The problem at this site is how to cover exposed aromatic and aliphatic side chains while also satisfying the backbone groups and charges around them. The target is a bacterial ERCC4 domain-containing protein, and the site spans a helical face, a short strand and neighbouring loops. Every structure and binding effect here comes from computation, with none measured.

Target: MVIDSQEHMGYKFQRFTNWFAGTVRRRLKVGDYTLLGMEEEVAVERKTIQDLVNSIIQDREDFIENCERLSEFKKKCLVVEGSLSSVKTPYEDSKAHPNAVLGSLLAAQERWELPVYFLDDFVLAEEFVASMLSKYHAYRWLEMNGFERCLIEGDI

Starting design: SALERLKEDLKEMEEGLAKIEEAKKNGEDDDEVLERRYEYGQFIPYLIKVLKKIIARLEKEENQ

Modelled complex:
């Protein structure tokens, strides 16, 4: 697992040594997490609910540019720590329309083929990312080496 | 055969992972371990688990 060196309060994956050989910290151009040897193919962006709202409402040009950069990756997603209902709840500045944030997210999903996952909290989100990327790596390796036909229902 | 090739790949992956684990156990600094992680760290424990399941199934099928 590769963690962006500027991601100070993010996932550390310390409890997933059964899935990953370890972690390295490196400056990433796009995203917060990727896979060693797949840094140009995989980008996972982490957002809290507040960061997401601020990105869409206050930093919209940067949000759009980041979505464009994410769109260039074969495996990309936005992981949001919180529920969908939290996006519709009034924020610190109650002037923001809750549906504007959701509408912008849905537009970004369609425009840039960007999966967005709402994950309950930090602990579940860390596990989700660890599981998602370990499976992506394994199945991608099998595909690249001509073994994808060896997978059966029981290997999931 | 696919079975023989997978067994060779698994052996190489397990050897590479063992070198990474030994480096961590010995407290080598991240810069010295990074080169080994780049060469061998693209093989993750989850992939090894998946390969072992596939190999075990293929061996069973070959023996039938």
């Amino acid at each position: 697992m590769v963690i962006d060196s500027q991601e100070h309060m993010g996932y550390k994956f310390q409890r997933f040594t059964n899935w990953f050989a370890g972690t390295v910290r490196r400056r990433l151009k796009v995203g917060d997490y990727t896979l060693l040897g797949m840094e140009e193919e995989v980008a996972v962006e982490r957002k809290t609910i507040q960061d997401l709202v601020n990105s869409i409402i206050q930093d919209r040009e940067d949000f759009i540019e980041n979505c464009e950069r994410l769109s260039e990756f074969k495996k990309k997603c936005l992981v949001v720590e919180g529920s969908l209902s939290s996006v519709k709840t009034p924020y610190e500045d109650s002037k923001a329309h809750p549906n504007a944030v959701l509408g912008s997210l849905l537009a970004a999903q369609e425009r840039w083929e960007l999966p967005v996952y709402f994950l309950d909290d930090f602990v579940l989100a860390e596990e989700f990312v660890a599981s998602m990327l370990s499976k992506y790596h394994a199945y991608r390796w099998l595909e690249m080496n001509g073994f994808e036909r060896c997978l059966i229902e029981g290997d999931i | 055969s696919a079975l023989e090739r997978l067994k060779e790949d698994l052996k190489e992956m397990e050897e590479g992972l063992a070198k990474i684990e030994e480096a961590k156990k010995n407290g080598e600094d991240d810069d010295e371990v990074l080169e080994r992680r780049y060469e061998y760290g693209q093989f993750i424990p989850y992939l090894i688990k998946v390969l072992k399941k596939i190999i075990a199934r293929l061996e069973k099928e070959e023996n039938q």

The binder is a 64-residue, three-helix miniprotein. Helices 1 and 3 meet the target around its Trp141, and the start of helix 3 lies along the target loop from Asn18 to Ala21. Each design makes one edit to the best design so far and is compared with it.

Lys24→Gln, in binder helix 1, is predicted to bind worse. Both side chains hydrogen-bond to the backbone of target Ala21, so the contacts don't explain the drop. A charged donor may simply suit that backbone better. Lys24 stays.

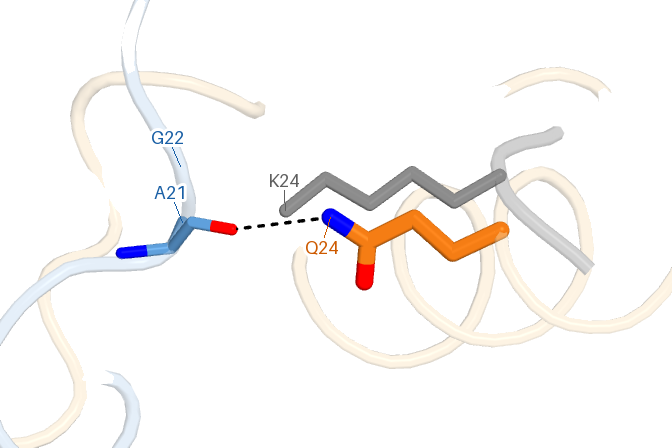
Lys24→Gln near target Ala21 and Gly22, with the old side chain gray, the new one orange and target residues blue. Here and below, any dashes link polar atoms that lie close in one sampled model; only those that persist from model to model count as bonds in the text.

Leu6→Phe, earlier in the same helix, makes predicted binding much weaker. Leucine rests against target Phe147, whereas the phenylalanine variant cannot be placed reliably on the target. The ring may be too bulky, but that is a guess without a trustworthy structure.

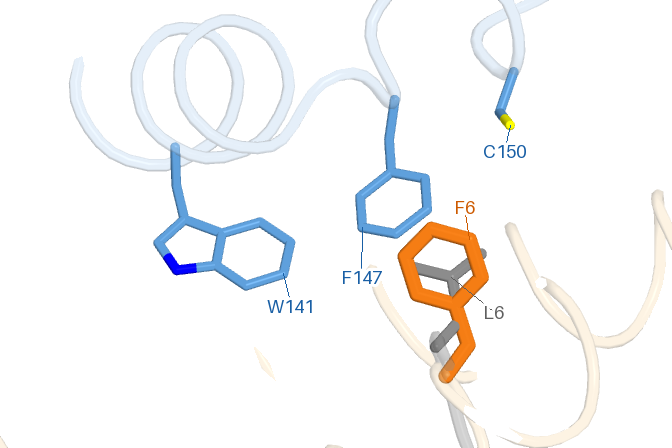
Leu6→Phe, overlaid on the earlier design's pose, with target Trp141, Phe147 and Cys150.

Lys49→Gln, in helix 3, is predicted to improve binding. The lysine has no consistent partner, while the glutamine amide hydrogen-bonds to the backbone of target Asn18. Nearby, binder Tyr46 gains a hydrogen bond to target Lys135, and binder Leu47 and Val50 reach target His137 and Ile156. The new bond plausibly seats this helix more snugly. This becomes the best design so far, and Gln49 is carried forward.

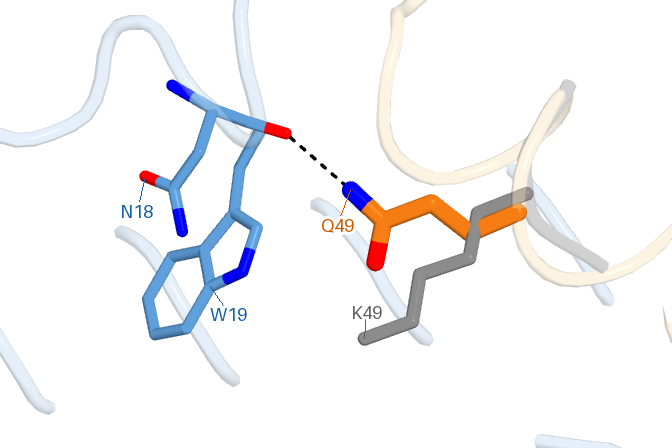
Lys49→Gln beside target Asn18 and Trp19.

With Asp31→Glu in helix 2, predicted binding is essentially unchanged. Aspartate grazes target Thr23 and Val24, and the longer glutamate grazes Val24, Arg25 and Arg26 without forming a salt bridge. One glancing contact seems as good as another, and Asp31 stays.

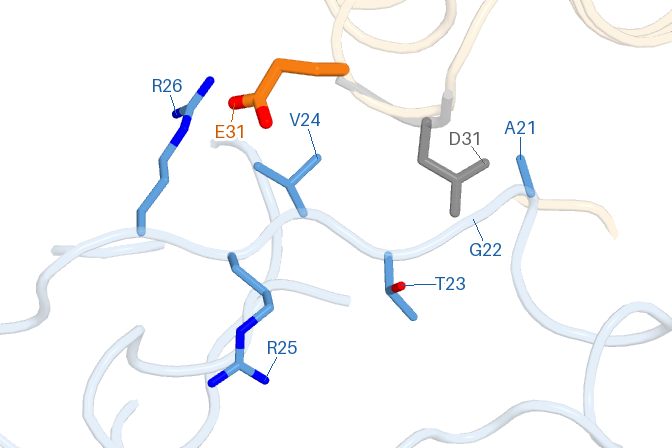
Asp31→Glu alongside target residues Ala21 through Arg26.

Leu47→Glu, in helix 3, comes out far behind in the prediction. Leucine lies against target His137, Ala138 and Trp141. Glutamate touches all three and even hydrogen-bonds to His137, although binder Tyr46 loses its bond to target Lys135. One new hydrogen bond probably cannot pay for stripping water from a carboxylate and giving up leucine's hydrophobic fit.

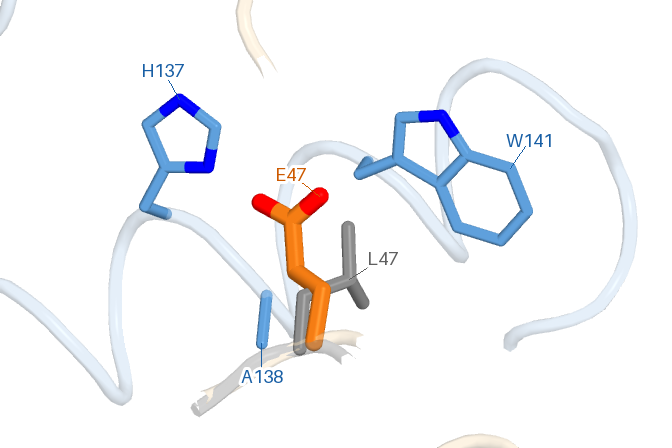
Leu47→Glu against target His137, Ala138 and Trp141.

Glu35→Gln, in helix 2, makes no real difference to predicted binding. Glutamate touches target Val24 and forms a salt bridge with Arg26, while glutamine keeps only a hydrogen bond to Arg26. A neutral partner appears sufficient for that arginine. The edit is not kept.

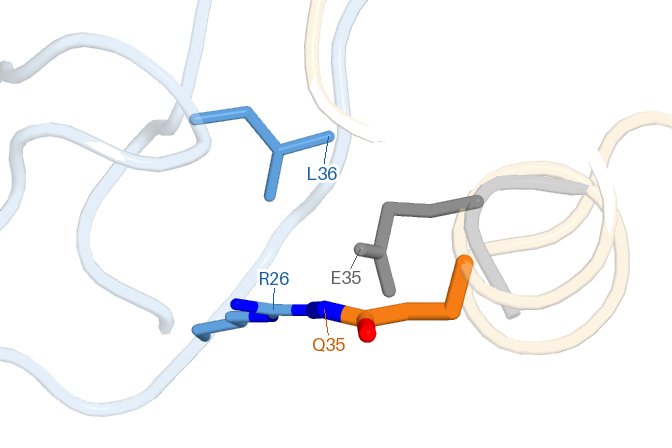
Glu35→Gln near target Arg26 and Leu36, with the old binder overlaid on the new pose.

Leu6→Asn is predicted to bind much worse. The helix 1 contact with target Phe147 gives way to a hydrogen bond with Arg149, and the binder shifts, losing among other things the bond from its Arg5 to the backbone of target Asn145. Together with the phenylalanine result, this suggests that position 6 needs both leucine's nonpolar character and its shape.

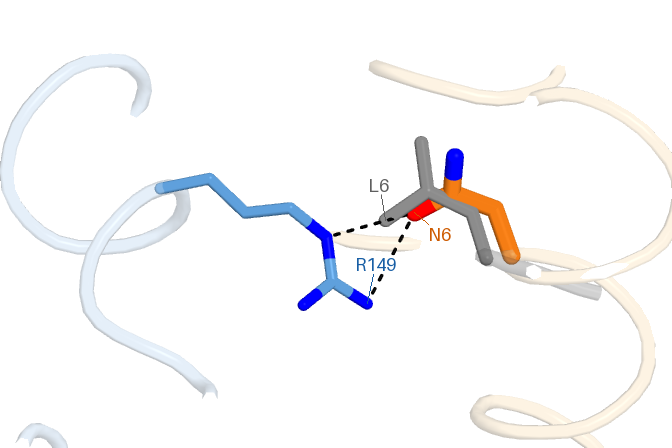
Leu6→Asn and target Arg149, with the old binder overlaid on the new pose.

Arg57→Leu, late in helix 3, is predicted to impair binding. Arginine does three jobs on the target: it hydrogen-bonds to the Cys150 backbone, lies against Ile152 and forms a salt bridge with Asp155. Leucine, shorter and uncharged, holds no lasting contact, which likely explains the loss.

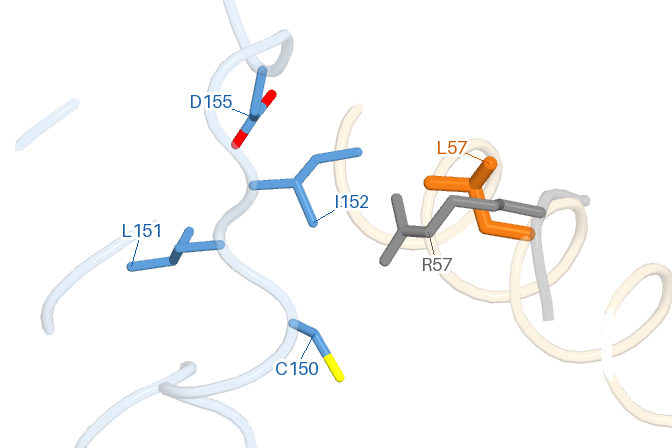
Arg57→Leu with target Cys150, Leu151, Ile152 and Asp155.

For Leu47→Val, predicted binding is far weaker. Valine still touches target His137, Ala138 and Trp141, so the list of partners hides the difference. It is shorter, and its branching near the backbone suits a helix less well, so it may fill the space poorly. Being hydrophobic is apparently not enough here.

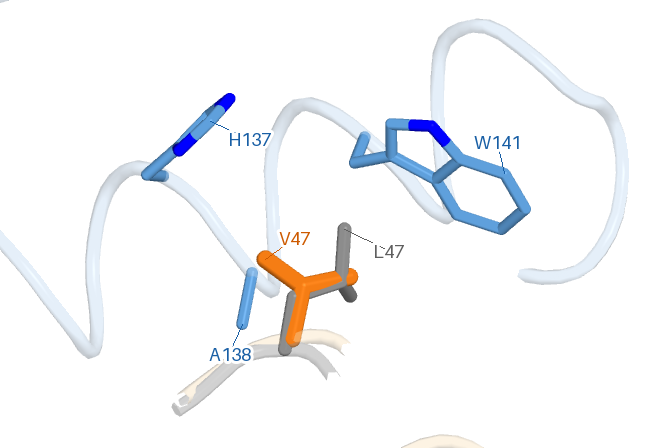
Leu47→Val against target His137, Ala138 and Trp141.

Arg57→Lys comes out behind in the prediction. Lysine preserves the salt bridge with target Asp155 but loses the Cys150 backbone bond and the Ile152 contact. Since leucine also falls short, the likely requirement is arginine's broad guanidinium group, which can serve several partners at once.

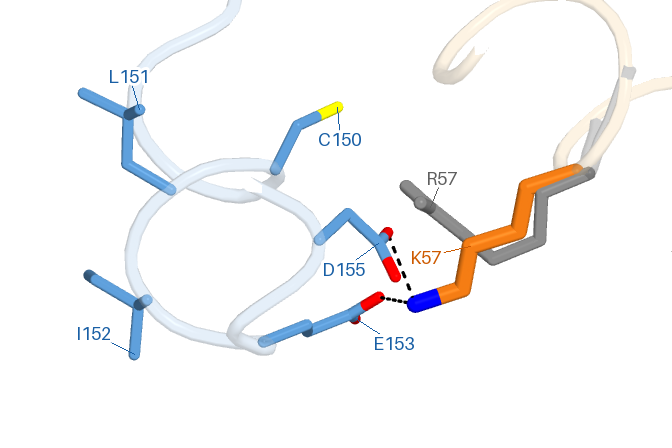
Arg57→Lys with target Cys150 through Glu153, and Asp155.

Arg5→Ser, in helix 1, leaves predicted binding about where it was. Serine still touches target Phe147 but drops the hydrogen bond to the Asn145 backbone. That bond may be worth little, or new contacts from binder Tyr40 to target Ala21 and Gly22 may compensate. Arg5 stays.

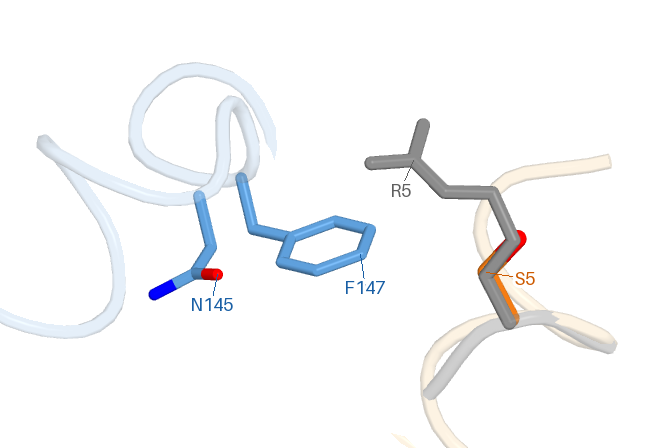
Arg5→Ser beside target Asn145 and Phe147.

Glu32→Asp, in helix 2, comes out level in the prediction and is not kept. Neither acid engages the target consistently. A few contacts change elsewhere, including loss of the bond from binder Tyr46 to target Lys135, a reminder that such small rearrangements need not change the outcome.

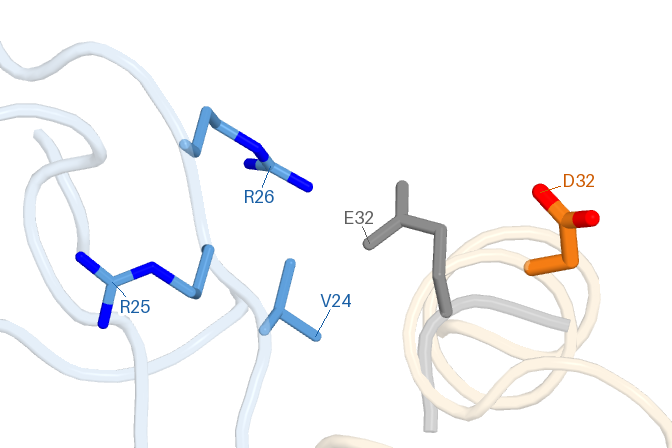
Glu32→Asp near target Val24, Arg25 and Arg26.

Pro45→Phe, early in helix 3, is predicted to impair binding severely. Proline nestles against target Trp19, Phe20 and Ala21. Phenylalanine meets Asn18, Trp19 and Phe20 instead, and neighbouring binder Ile44 loses target Phe20, Ser134 and His137. Binder Gln42 and Phe43 find new contacts, but the large ring probably disrupts a close fit that compact, rigid proline allows.

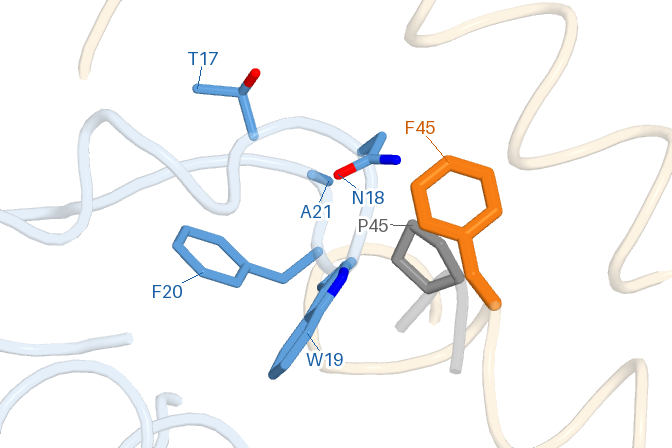
Pro45→Phe along the target loop from Thr17 to Ala21.

Ile54→Val, further along helix 3, is predicted to bind worse. Both residues touch target Leu142, but valine trades Asp155 for Cys150, and binder Val50 loses target Ile156. Removing one methyl group plausibly loosens the fit against the target's C-terminal loop.

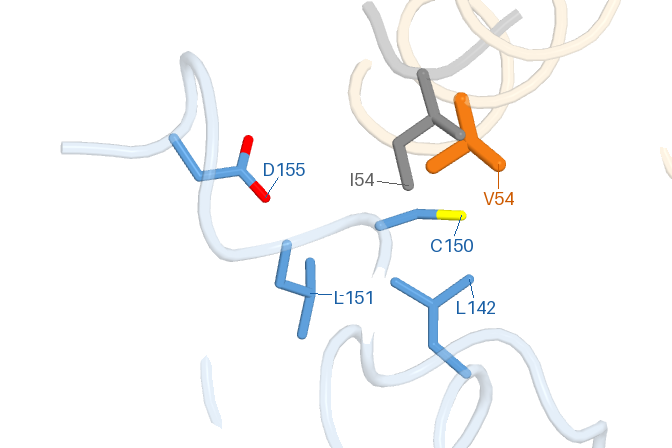
Ile54→Val among target Leu142, Cys150, Leu151 and Asp155.

With Ala2→Asp, at the start of helix 1, predicted binding is stronger. Alanine touches only target Phe147. Aspartate keeps that contact, adds Cys150 and forms a salt bridge with Arg149. The bridge is the likely gain, even though binder Arg5 now sits near the like-charged Arg149, and an acid also suits a helix's N-terminal end. This is now the best design so far, carrying Asp2 and Gln49.

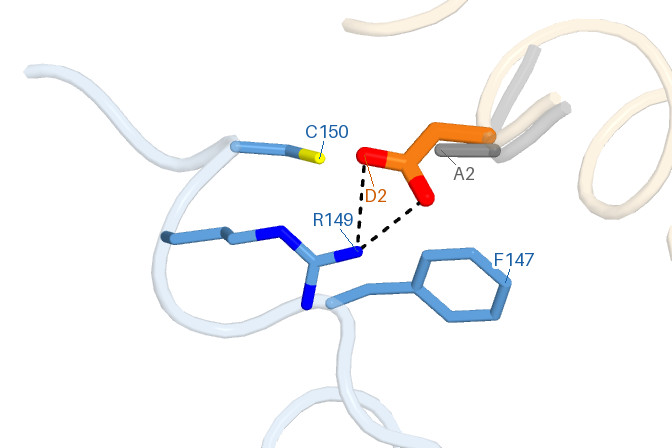
Ala2→Asp with target Phe147, Arg149 and Cys150.

Asp9→Glu, in helix 1, is predicted to bind about equally well. Either acid leans on target Trp141, and the extra methylene finds no new partner. Asp9 stays.

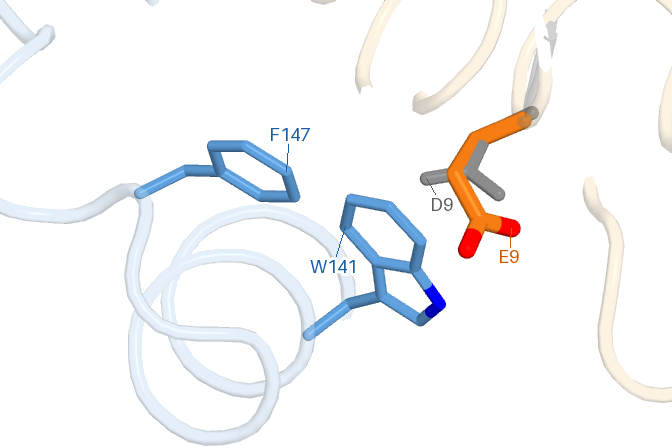
Asp9→Glu near target Trp141 and Phe147.

Tyr46→Asp, in helix 3, weakens predicted binding. Tyrosine touches target Trp19, Ser134, Lys135, Ala138 and Ile156, with a backbone-to-backbone hydrogen bond to Trp19 and another bond to Lys135. Aspartate offers only a Trp19 contact and a hydrogen bond to Ser134, and binder Gln49 loses its bond to target Asn18. A small acid seemingly cannot bridge the target's loop and helix as the ring does.

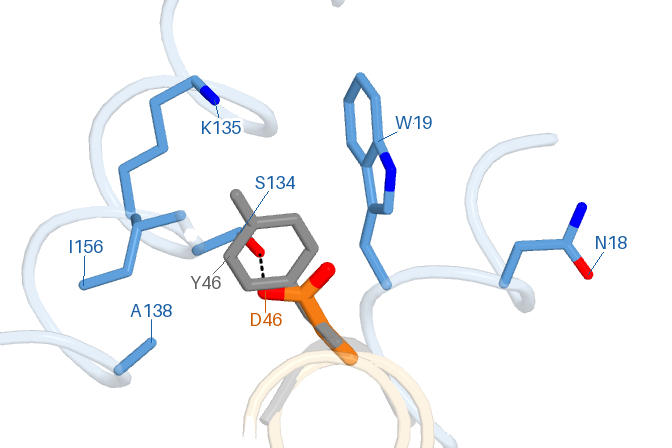
Tyr46→Asp among target Asn18, Trp19, Ser134, Lys135, Ala138 and Ile156.

Leu51→Ile, in helix 3, is neutral in the prediction. Both isomers rest against target Trp141, so this position seems to tolerate different branching at the same size. Leu51 stays.

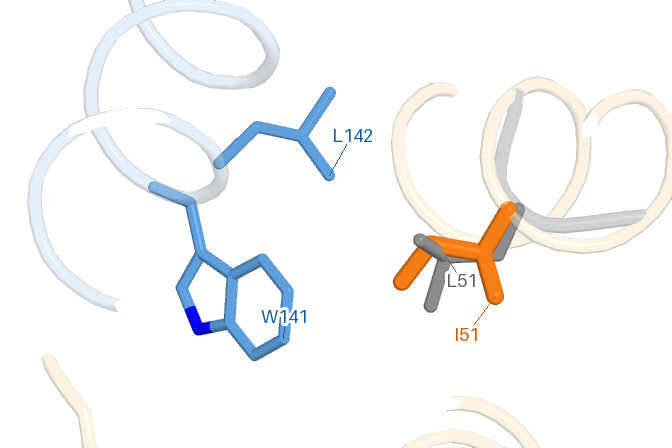
Leu51→Ile beside target Trp141 and Leu142.

Arg5→Val has no appreciable effect on predicted binding and is not kept. Valine retains the contact with target Phe147, giving up the Asn145 backbone bond but also the like-charge encounter with Arg149. Those effects may cancel, though serine's similar result suggests that this helix 1 position is simply permissive.

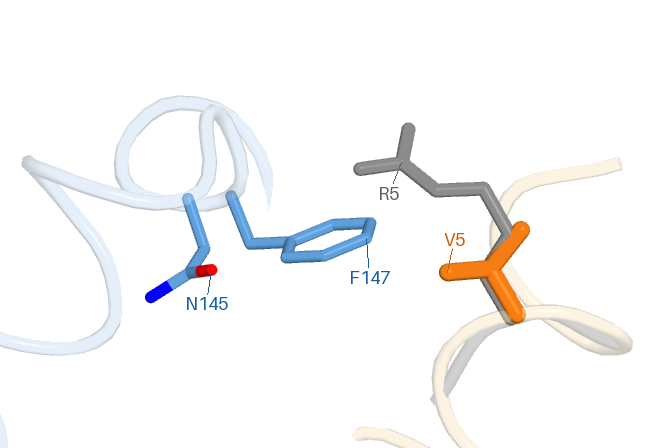
Arg5→Val beside target Asn145 and Phe147.

The best design overall is the starting sequence with Lys49→Gln and Ala2→Asp. It is predicted to bind better than the start, and its interface is modelled with confidence.

Final design: SDLERLKEDLKEMEEGLAKIEEAKKNGEDDDEVLERRYEYGQFIPYLIQVLKKIIARLEKEENQ

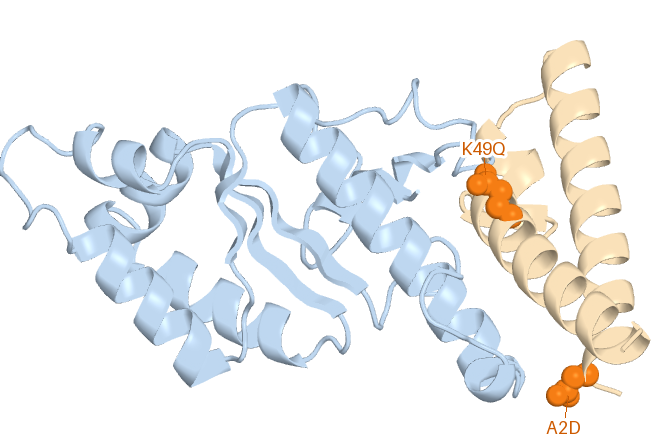
The whole final complex, with the target pale blue, the binder pale orange and the side chains that differ from the start as orange spheres.

What the predictions favor for this target is a closely fitted hydrophobic centre with well-placed polar groups around it. The centre calls for leucine at binder position 6 against target Phe147, leucine at 47 against His137, Ala138 and Trp141, and compact proline at 45 against Trp19 to Ala21. Tyrosine at 46 spans the target's loop and helix, and isoleucine at 54 is preferred to valine beside target Leu142.

Around that centre, the predictions favor an acid at binder position 2 for target Arg149, glutamine at 49 for the Asn18 backbone, lysine at 24 for the Ala21 backbone, and arginine at 57 for both Asp155 and the Cys150 backbone. Binder positions 5, 9, 31, 32, 35 and 51 tolerate the substitutions tried, most of them conservative. The changes to avoid are bulky rings at 6 or 45, shorter side chains at 47 or 54, and polar replacements at 6, 46 or 47, even when they bring a new hydrogen bond.